# Nanobody recognition of a Yersinia acyl carrier protein

The target is acyl carrier protein from Yersinia: MSVTDRSDNILYVDILQWLQKNLVMITNCPLSKINPDARLILDLHIDSLEILELVIEVEKKTAKPLADDVWLQWNTINDIVEYIMLTKVTE

The starting nanobody, numbered sequentially along its chain: QVQLQESGGGLVQAGGSLKLSCTASGLEFRLYTMGWFRQIARKKREFVASIRPFGGITNYLDSVKGRFIISRDDAKNTLYLQMNSLKPEDTAVYYCAATLKIGSGRRPEDYDYWGQGTQVTVSS

In silico complex, binder last:
Amino acid sequence: MSVTDRSDNILYVDILQWLQKNLVMITNCPLSKINPDARLILDLHIDSLEILELVIEVEKKTAKPLADDVWLQWNTINDIVEYIMLTKVTE
Amino acid sequence: QVQLQESGGGLVQAGGSLKLSCTASGLEFRLYTMGWFRQIARKKREFVASIRPFGGITNYLDSVKGRFIISRDDAKNTLYLQMNSLKPEDTAVYYCAATLKIGSGRRPEDYDYWGQGTQVTVSS
Repeated sequence: MSVTDRSDNILYVDILQWLQKNLVMITNCPLSKINPDARLILDLHIDSLEILELVIEVEKKTAKPLADDVWLQWNTINDIVEYIMLTKVTE
Repeated sequence: QVQLQESGGGLVQAGGSLKLSCTASGLEFRLYTMGWFRQIARKKREFVASIRPFGGITNYLDSVKGRFIISRDDAKNTLYLQMNSLKPEDTAVYYCAATLKIGSGRRPEDYDYWGQGTQVTVSS
């Protein structure tokens, strides 16, 4: 396993855990339901206010503005983690 | 320029196994969602499997689940497809593909780069 693979894996897990913590606080969903394959609307029932709160937290995490056409296309938890990963590793 | 090159295809008897490889150049491989698609004659390309970057989340066509295993080696810029318990209906040209679009990787229209394909023929 290369150094890059290990570093990406550690960062992925850290970002996923960060997202799970914030979603528990924003949505009151139990942590056990917030897995990478969970669908934001269909599985977690996240509403429009909660989505906007999430967008704000992601903008803080990346220190970058988040375009509407990006977050409107998010379907699952992993989509968000992958977005944050891409902003971190392409700097 | 980006290049994707498949290898490992061939003729195999039903029940057998093959391992496909796809080597990539001209892109930062570790950032891409990688996919395998297959095509029979004049039909549209059919999704087979995808593997997302970082977390390694995989998706499979239902008919290949449990028989095919997608994997990637980012250090070697190489995508793999282990094909076990092969059936005649798996006969097709197999293509690897790459995209930066965030998503499950199931839609061929989301992919920007494609290999030339490798023939897999499964005899009964």

All structures and effects on binding described here come from computation, not from experiment.

Candidate 1. With R30I/G55V, predicted binding is much weaker than for the reference, the best design so far and here the starting nanobody. In CDR1, R30 packs against target T4 and forms a salt bridge with D8, which isoleucine cannot do. In CDR2, G55 only grazes target Y12. No reliable pose emerges, and either mutation could be responsible.

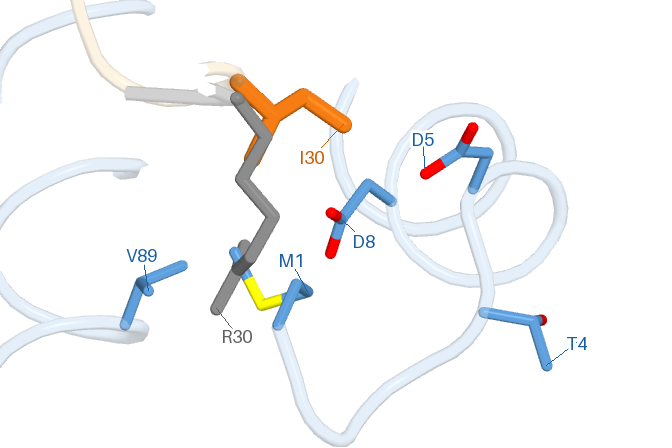
R30I near target T4, D5 and D8, with the old side chain gray, the new one orange and target residues blue. The close-ups each come from a single predicted structure, whose polar contacts are dashed; a bond that most other predictions lack is treated as absent in the text.

Candidate 2. L31A/I102E is predicted to destabilize the complex severely. In the reference, L31 of CDR1 rests on target L86, while I102 of CDR3 lies against target D79, E82, Y83 and L86. Alanine offers less nonpolar surface, and glutamate would bring negative charge close to two acids. Both are plausible costs, but the candidate's placement is too uncertain to confirm either.

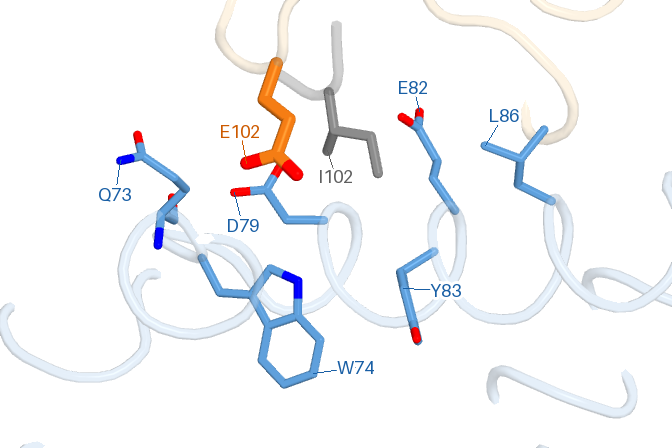
I102E with target D79, E82, Y83 and L86.

Candidate 3. G55Y makes the modelled interaction stronger. Where glycine hardly reached the target, tyrosine packs against Y12 and P36, ring-shaped residues well suited to an aromatic partner. Nearby, binder L31 gains packing with target V89 and binder R52 with E82, while binder F54 loses both of those partners. The added surface apparently outweighs that loss, and this candidate becomes the reference.

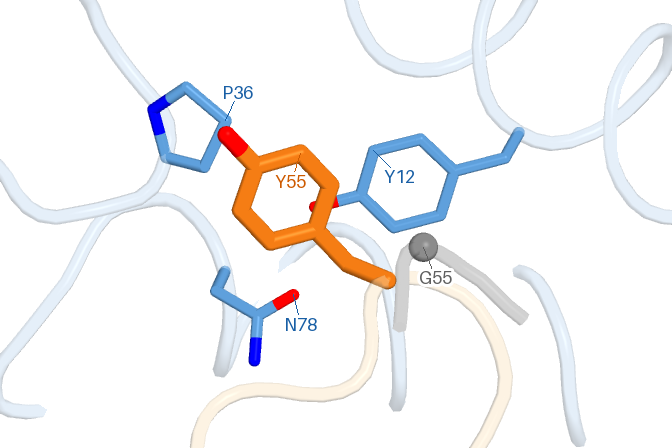
G55Y with target Y12, P36 and N78.

Candidate 4. Under L31Y/F54Y, the modelled interaction gets far weaker. Binder Y31 keeps target V89 but loses L86. In CDR2, F54 had covered target D8, Y12, M85 and L86; Y54 retains Y12 and M85 and adds E82, but gives up D8 and L86. Binder I57 picks up target P36. Since both mutated positions leave L86, poorer coverage of that hydrophobic residue is a likely cost.

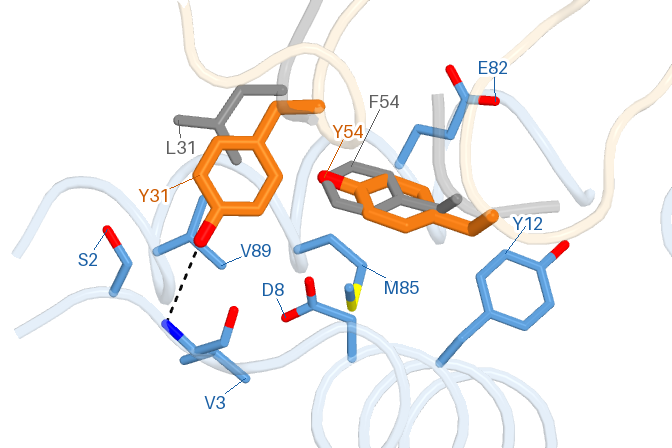
L31Y/F54Y with target D8, Y12, E82, M85 and V89.

Candidate 5. Predicted binding is much weaker with L31I/F54L, and the nanobody finds no dependable position. Both side chains stay hydrophobic, but isoleucine branches closer to the backbone than the leucine that met target L86 and V89, and leucine lacks the flat ring that met Y12 and M85. Shape may therefore matter at one or both positions.

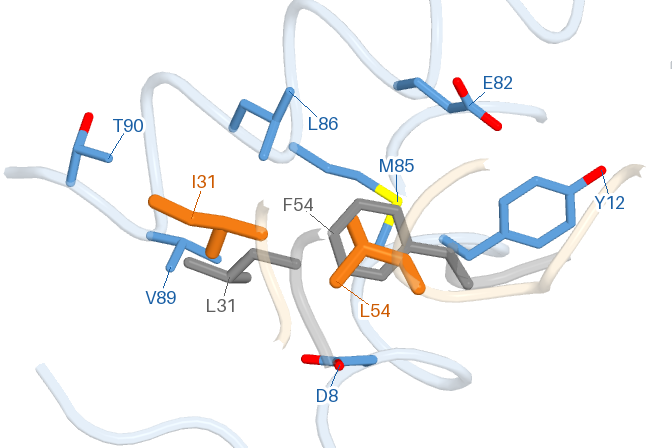
L31I/F54L with target Y12, M85, L86 and V89.

Candidate 6. R30K is predicted to destabilize the complex. Arginine packed against target T4 and D8 and paired with the charge of D8. Lysine forms salt bridges with D5 and D8 but loses the packing. The pose shifts: binder F54 trades target D8 for E82, and binder D74 is no longer close to the like charge of target D5. Despite seemingly better electrostatics, lysine does not replace arginine, perhaps because the broad guanidinium group also supplies useful surface.

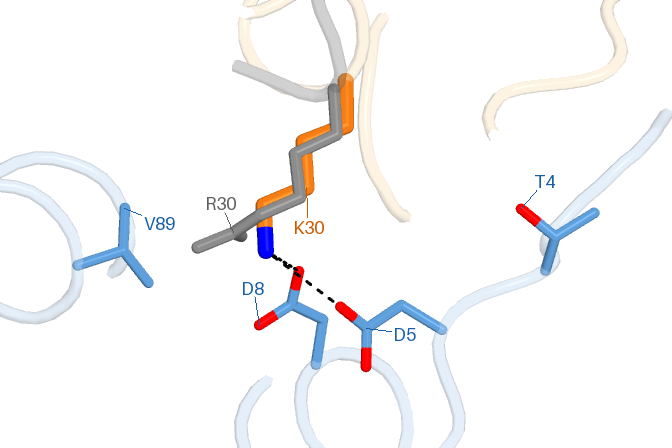
R30K with target T4, D5 and D8.

Candidate 7. F54R alone leaves predicted binding far weaker, with no trustworthy pose. It replaces the ring lying across target D8, Y12, M85 and L86 with a flexible, charged chain. Although D8 is acidic, the patch is largely nonpolar, and burying a charge there is probably costly.

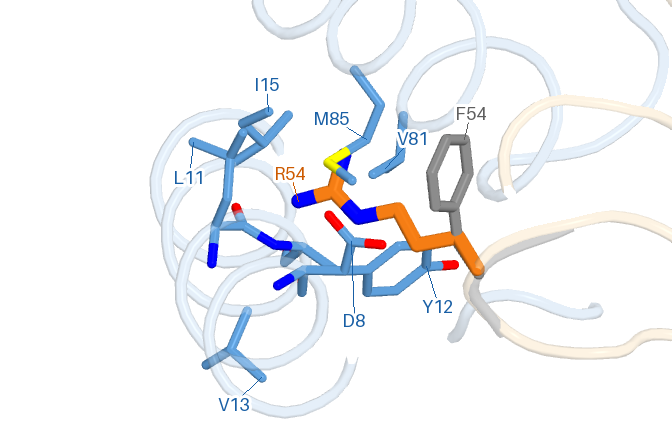
F54R, laid onto the reference pose, with target D8, Y12 and M85.

Candidate 8. I57S leaves the modelled interaction essentially unchanged. This CDR2 isoleucine packed against target D37 and N78. Serine instead makes a hydrogen bond to D37, while binder Y55 takes up contact with N78. The gains and losses seem to balance on this polar loop and helix edge, and the reference keeps I57.

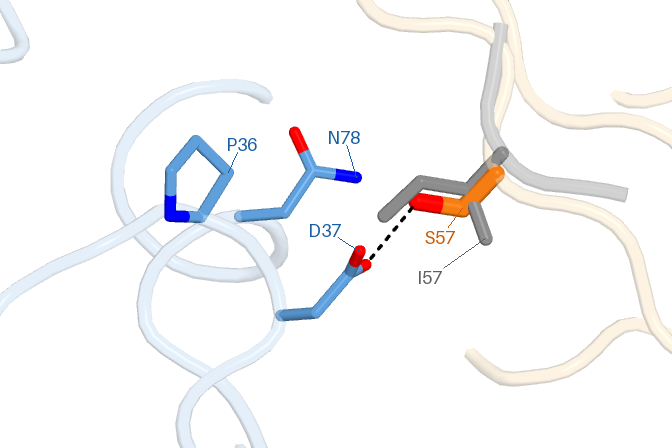
I57S with target P36, D37 and N78.

Candidate 9. For L31R/P53L, the modelled interaction gets much weaker. Arginine puts a charge where leucine met the nonpolar target residues L86 and V89. In CDR2, leucine replaces a proline that rests on target E82 and restricts the loop's backbone. With no credible pose, the two effects cannot be separated.

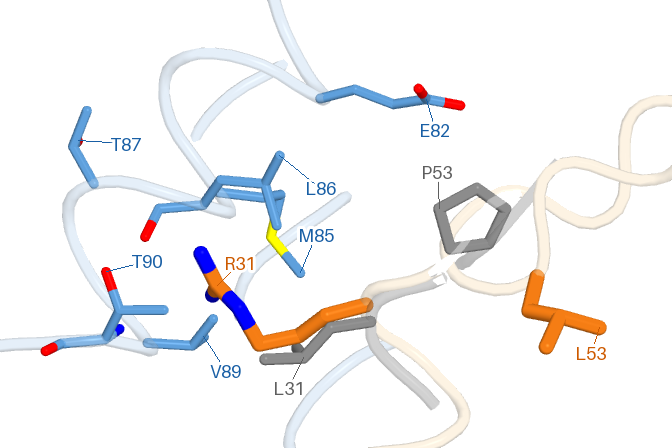
L31R/P53L, laid onto the reference pose, with target E82, L86 and V89.

Candidate 10. P53I by itself is predicted to destabilize the complex greatly, and the binding mode becomes uncertain. Isoleucine gives up the proline ring and offers a bulky, branched hydrocarbon to the carboxylate of target E82. A poor fit in shape or polarity is a reasonable inference.

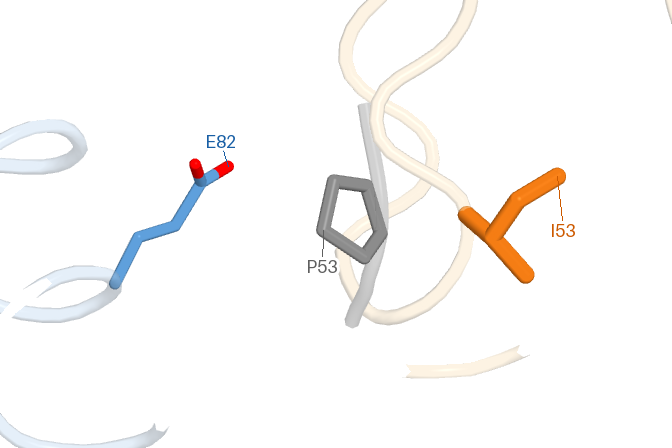
P53I, laid onto the reference pose, beside target E82.

Candidate 11. With L31V/L100F, predicted binding is weaker. The shorter valine keeps target L86 but no longer reaches V89, and binder R30 loses target T4. In CDR3, phenylalanine packs against target L86, which L100 only brushed. That new contact seems insufficient to offset the losses in CDR1, although neither mutation is tested alone.

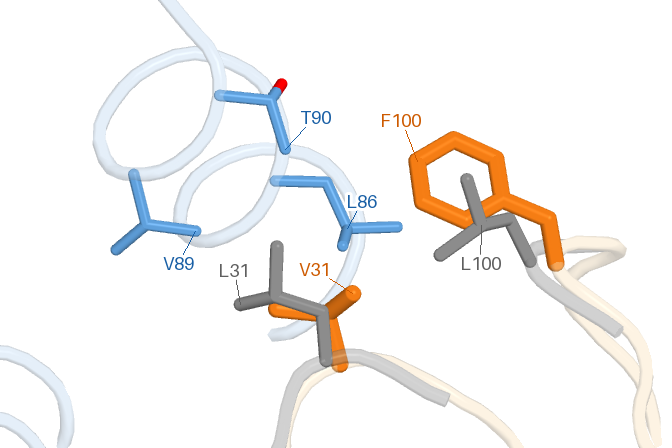
L31V/L100F with target L86, V89 and T90.

Candidate 12. I57F/P108E is predicted to stabilize the complex. Phenylalanine keeps the isoleucine's contacts with target D37 and N78 and extends them to P36, a natural partner for an aromatic face. Position 108 in CDR3 has no lasting target contact before or after. The contacts point to F57, though an indirect contribution from E108 remains possible. Both mutations enter the reference.

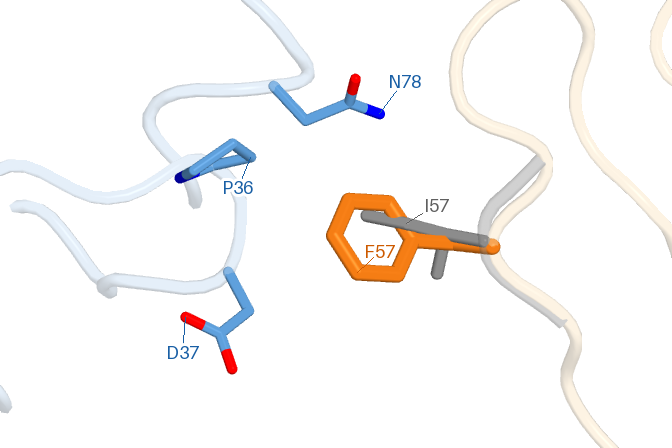
I57F with target P36, D37 and N78.

Candidate 13. Predicted binding becomes far weaker with P53L/F54W, which yields no well-defined pose. Leucine again brings hydrocarbon toward target E82. Tryptophan keeps position 54 aromatic, but may be too large for the site formed by target D8, Y12, M85 and L86. Because P53L accompanies it, its own effect is unresolved.

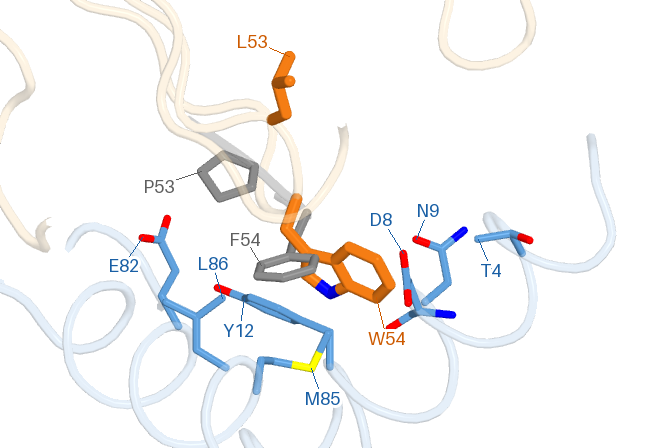
P53L/F54W, laid onto the reference pose, with target D8, Y12, E82, M85 and L86.

Candidate 14. R52K/I102T makes the modelled interaction much weaker. In CDR2, R52 formed salt bridges with target D79 and E82, whereas lysine engages only E82. T102 keeps target E82 and Y83 but loses D79 and L86. Binder D74 no longer sits close to target D5, yet any relief is evidently insufficient. Reduced charge pairing and reduced packing probably both contribute.

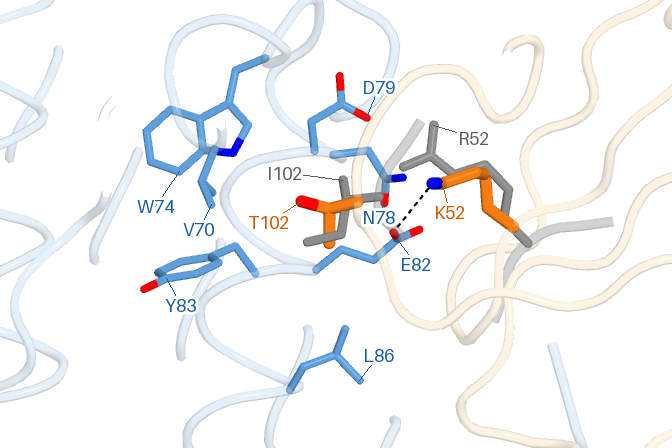
R52K/I102T with target D79, E82, Y83 and L86.

Candidate 15. R30Q/R52L is predicted to destabilize the complex heavily. Neither neutral replacement can sustain the arginines' salt bridges, from position 30 to target D8 and from position 52 to target D79 and E82. No convincing pose remains, consistent with a need for positive charge opposite these acids.

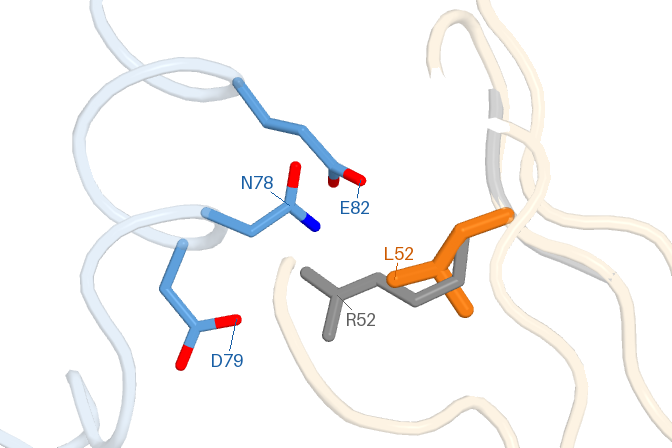
R52L, laid onto the reference pose, with target N78, D79 and E82.

Candidate 16. With P53R/S104D, predicted binding is stronger. Arginine preserves the proline's packing on target E82, adds a salt bridge to it and reaches L86. Proline is thus dispensable, and a long chain with a charged tip seems to suit this boundary between acidic and nonpolar surface better than isoleucine or leucine does. Position 104 in CDR3 makes no persistent target contact in either form, so R53 is the likelier, though unproven, source of the gain. Both mutations are kept.

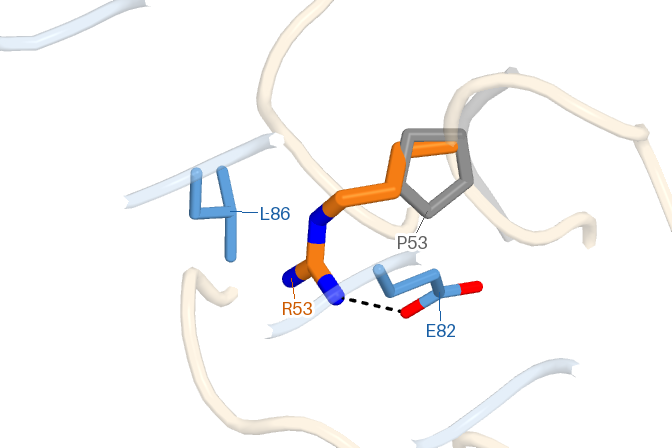
P53R with target E82 and L86.

The best design overall carries P53R/G55Y/I57F/S104D/P108E. Its predicted binding is far stronger than that of the starting nanobody, and its interface is modelled with confidence.

Its sequence is: QVQLQESGGGLVQAGGSLKLSCTASGLEFRLYTMGWFRQIARKKREFVASIRRFYGFTNYLDSVKGRFIISRDDAKNTLYLQMNSLKPEDTAVYYCAATLKIGDGRREEDYDYWGQGTQVTVSS

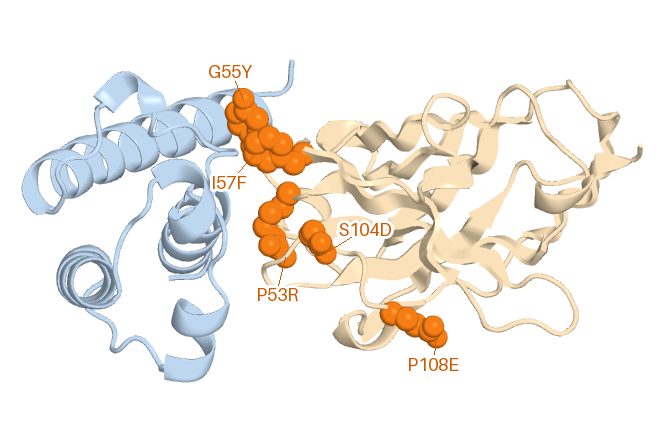
The final complex, with the target pale blue, the nanobody pale orange and the side chains that differ from the start as orange spheres.

For this target, the predictions favor a closely fitted hydrophobic center bordered by arginines. Binder F54 covers target Y12, M85 and L86, with L31 on L86 and V89, and I102 against D79, E82, Y83 and L86. Arginine suits binder position 30 opposite target D8, position 52 opposite D79 and E82, and position 53 opposite E82. Aromatic rings at binder positions 55 and 57 extend the interface across target Y12, P36, D37 and N78. The contacts give no clear role to binder D104 or E108.

The predictions argue against arginine at binder position 54, isoleucine at 53 and lysine at 30, each tested alone. Evidence from paired mutations also discourages removing the positive charges at 30 and 52, shortening R52 to lysine, making 102 polar or acidic, placing leucine at 53, and changing the size or shape of L31 or F54.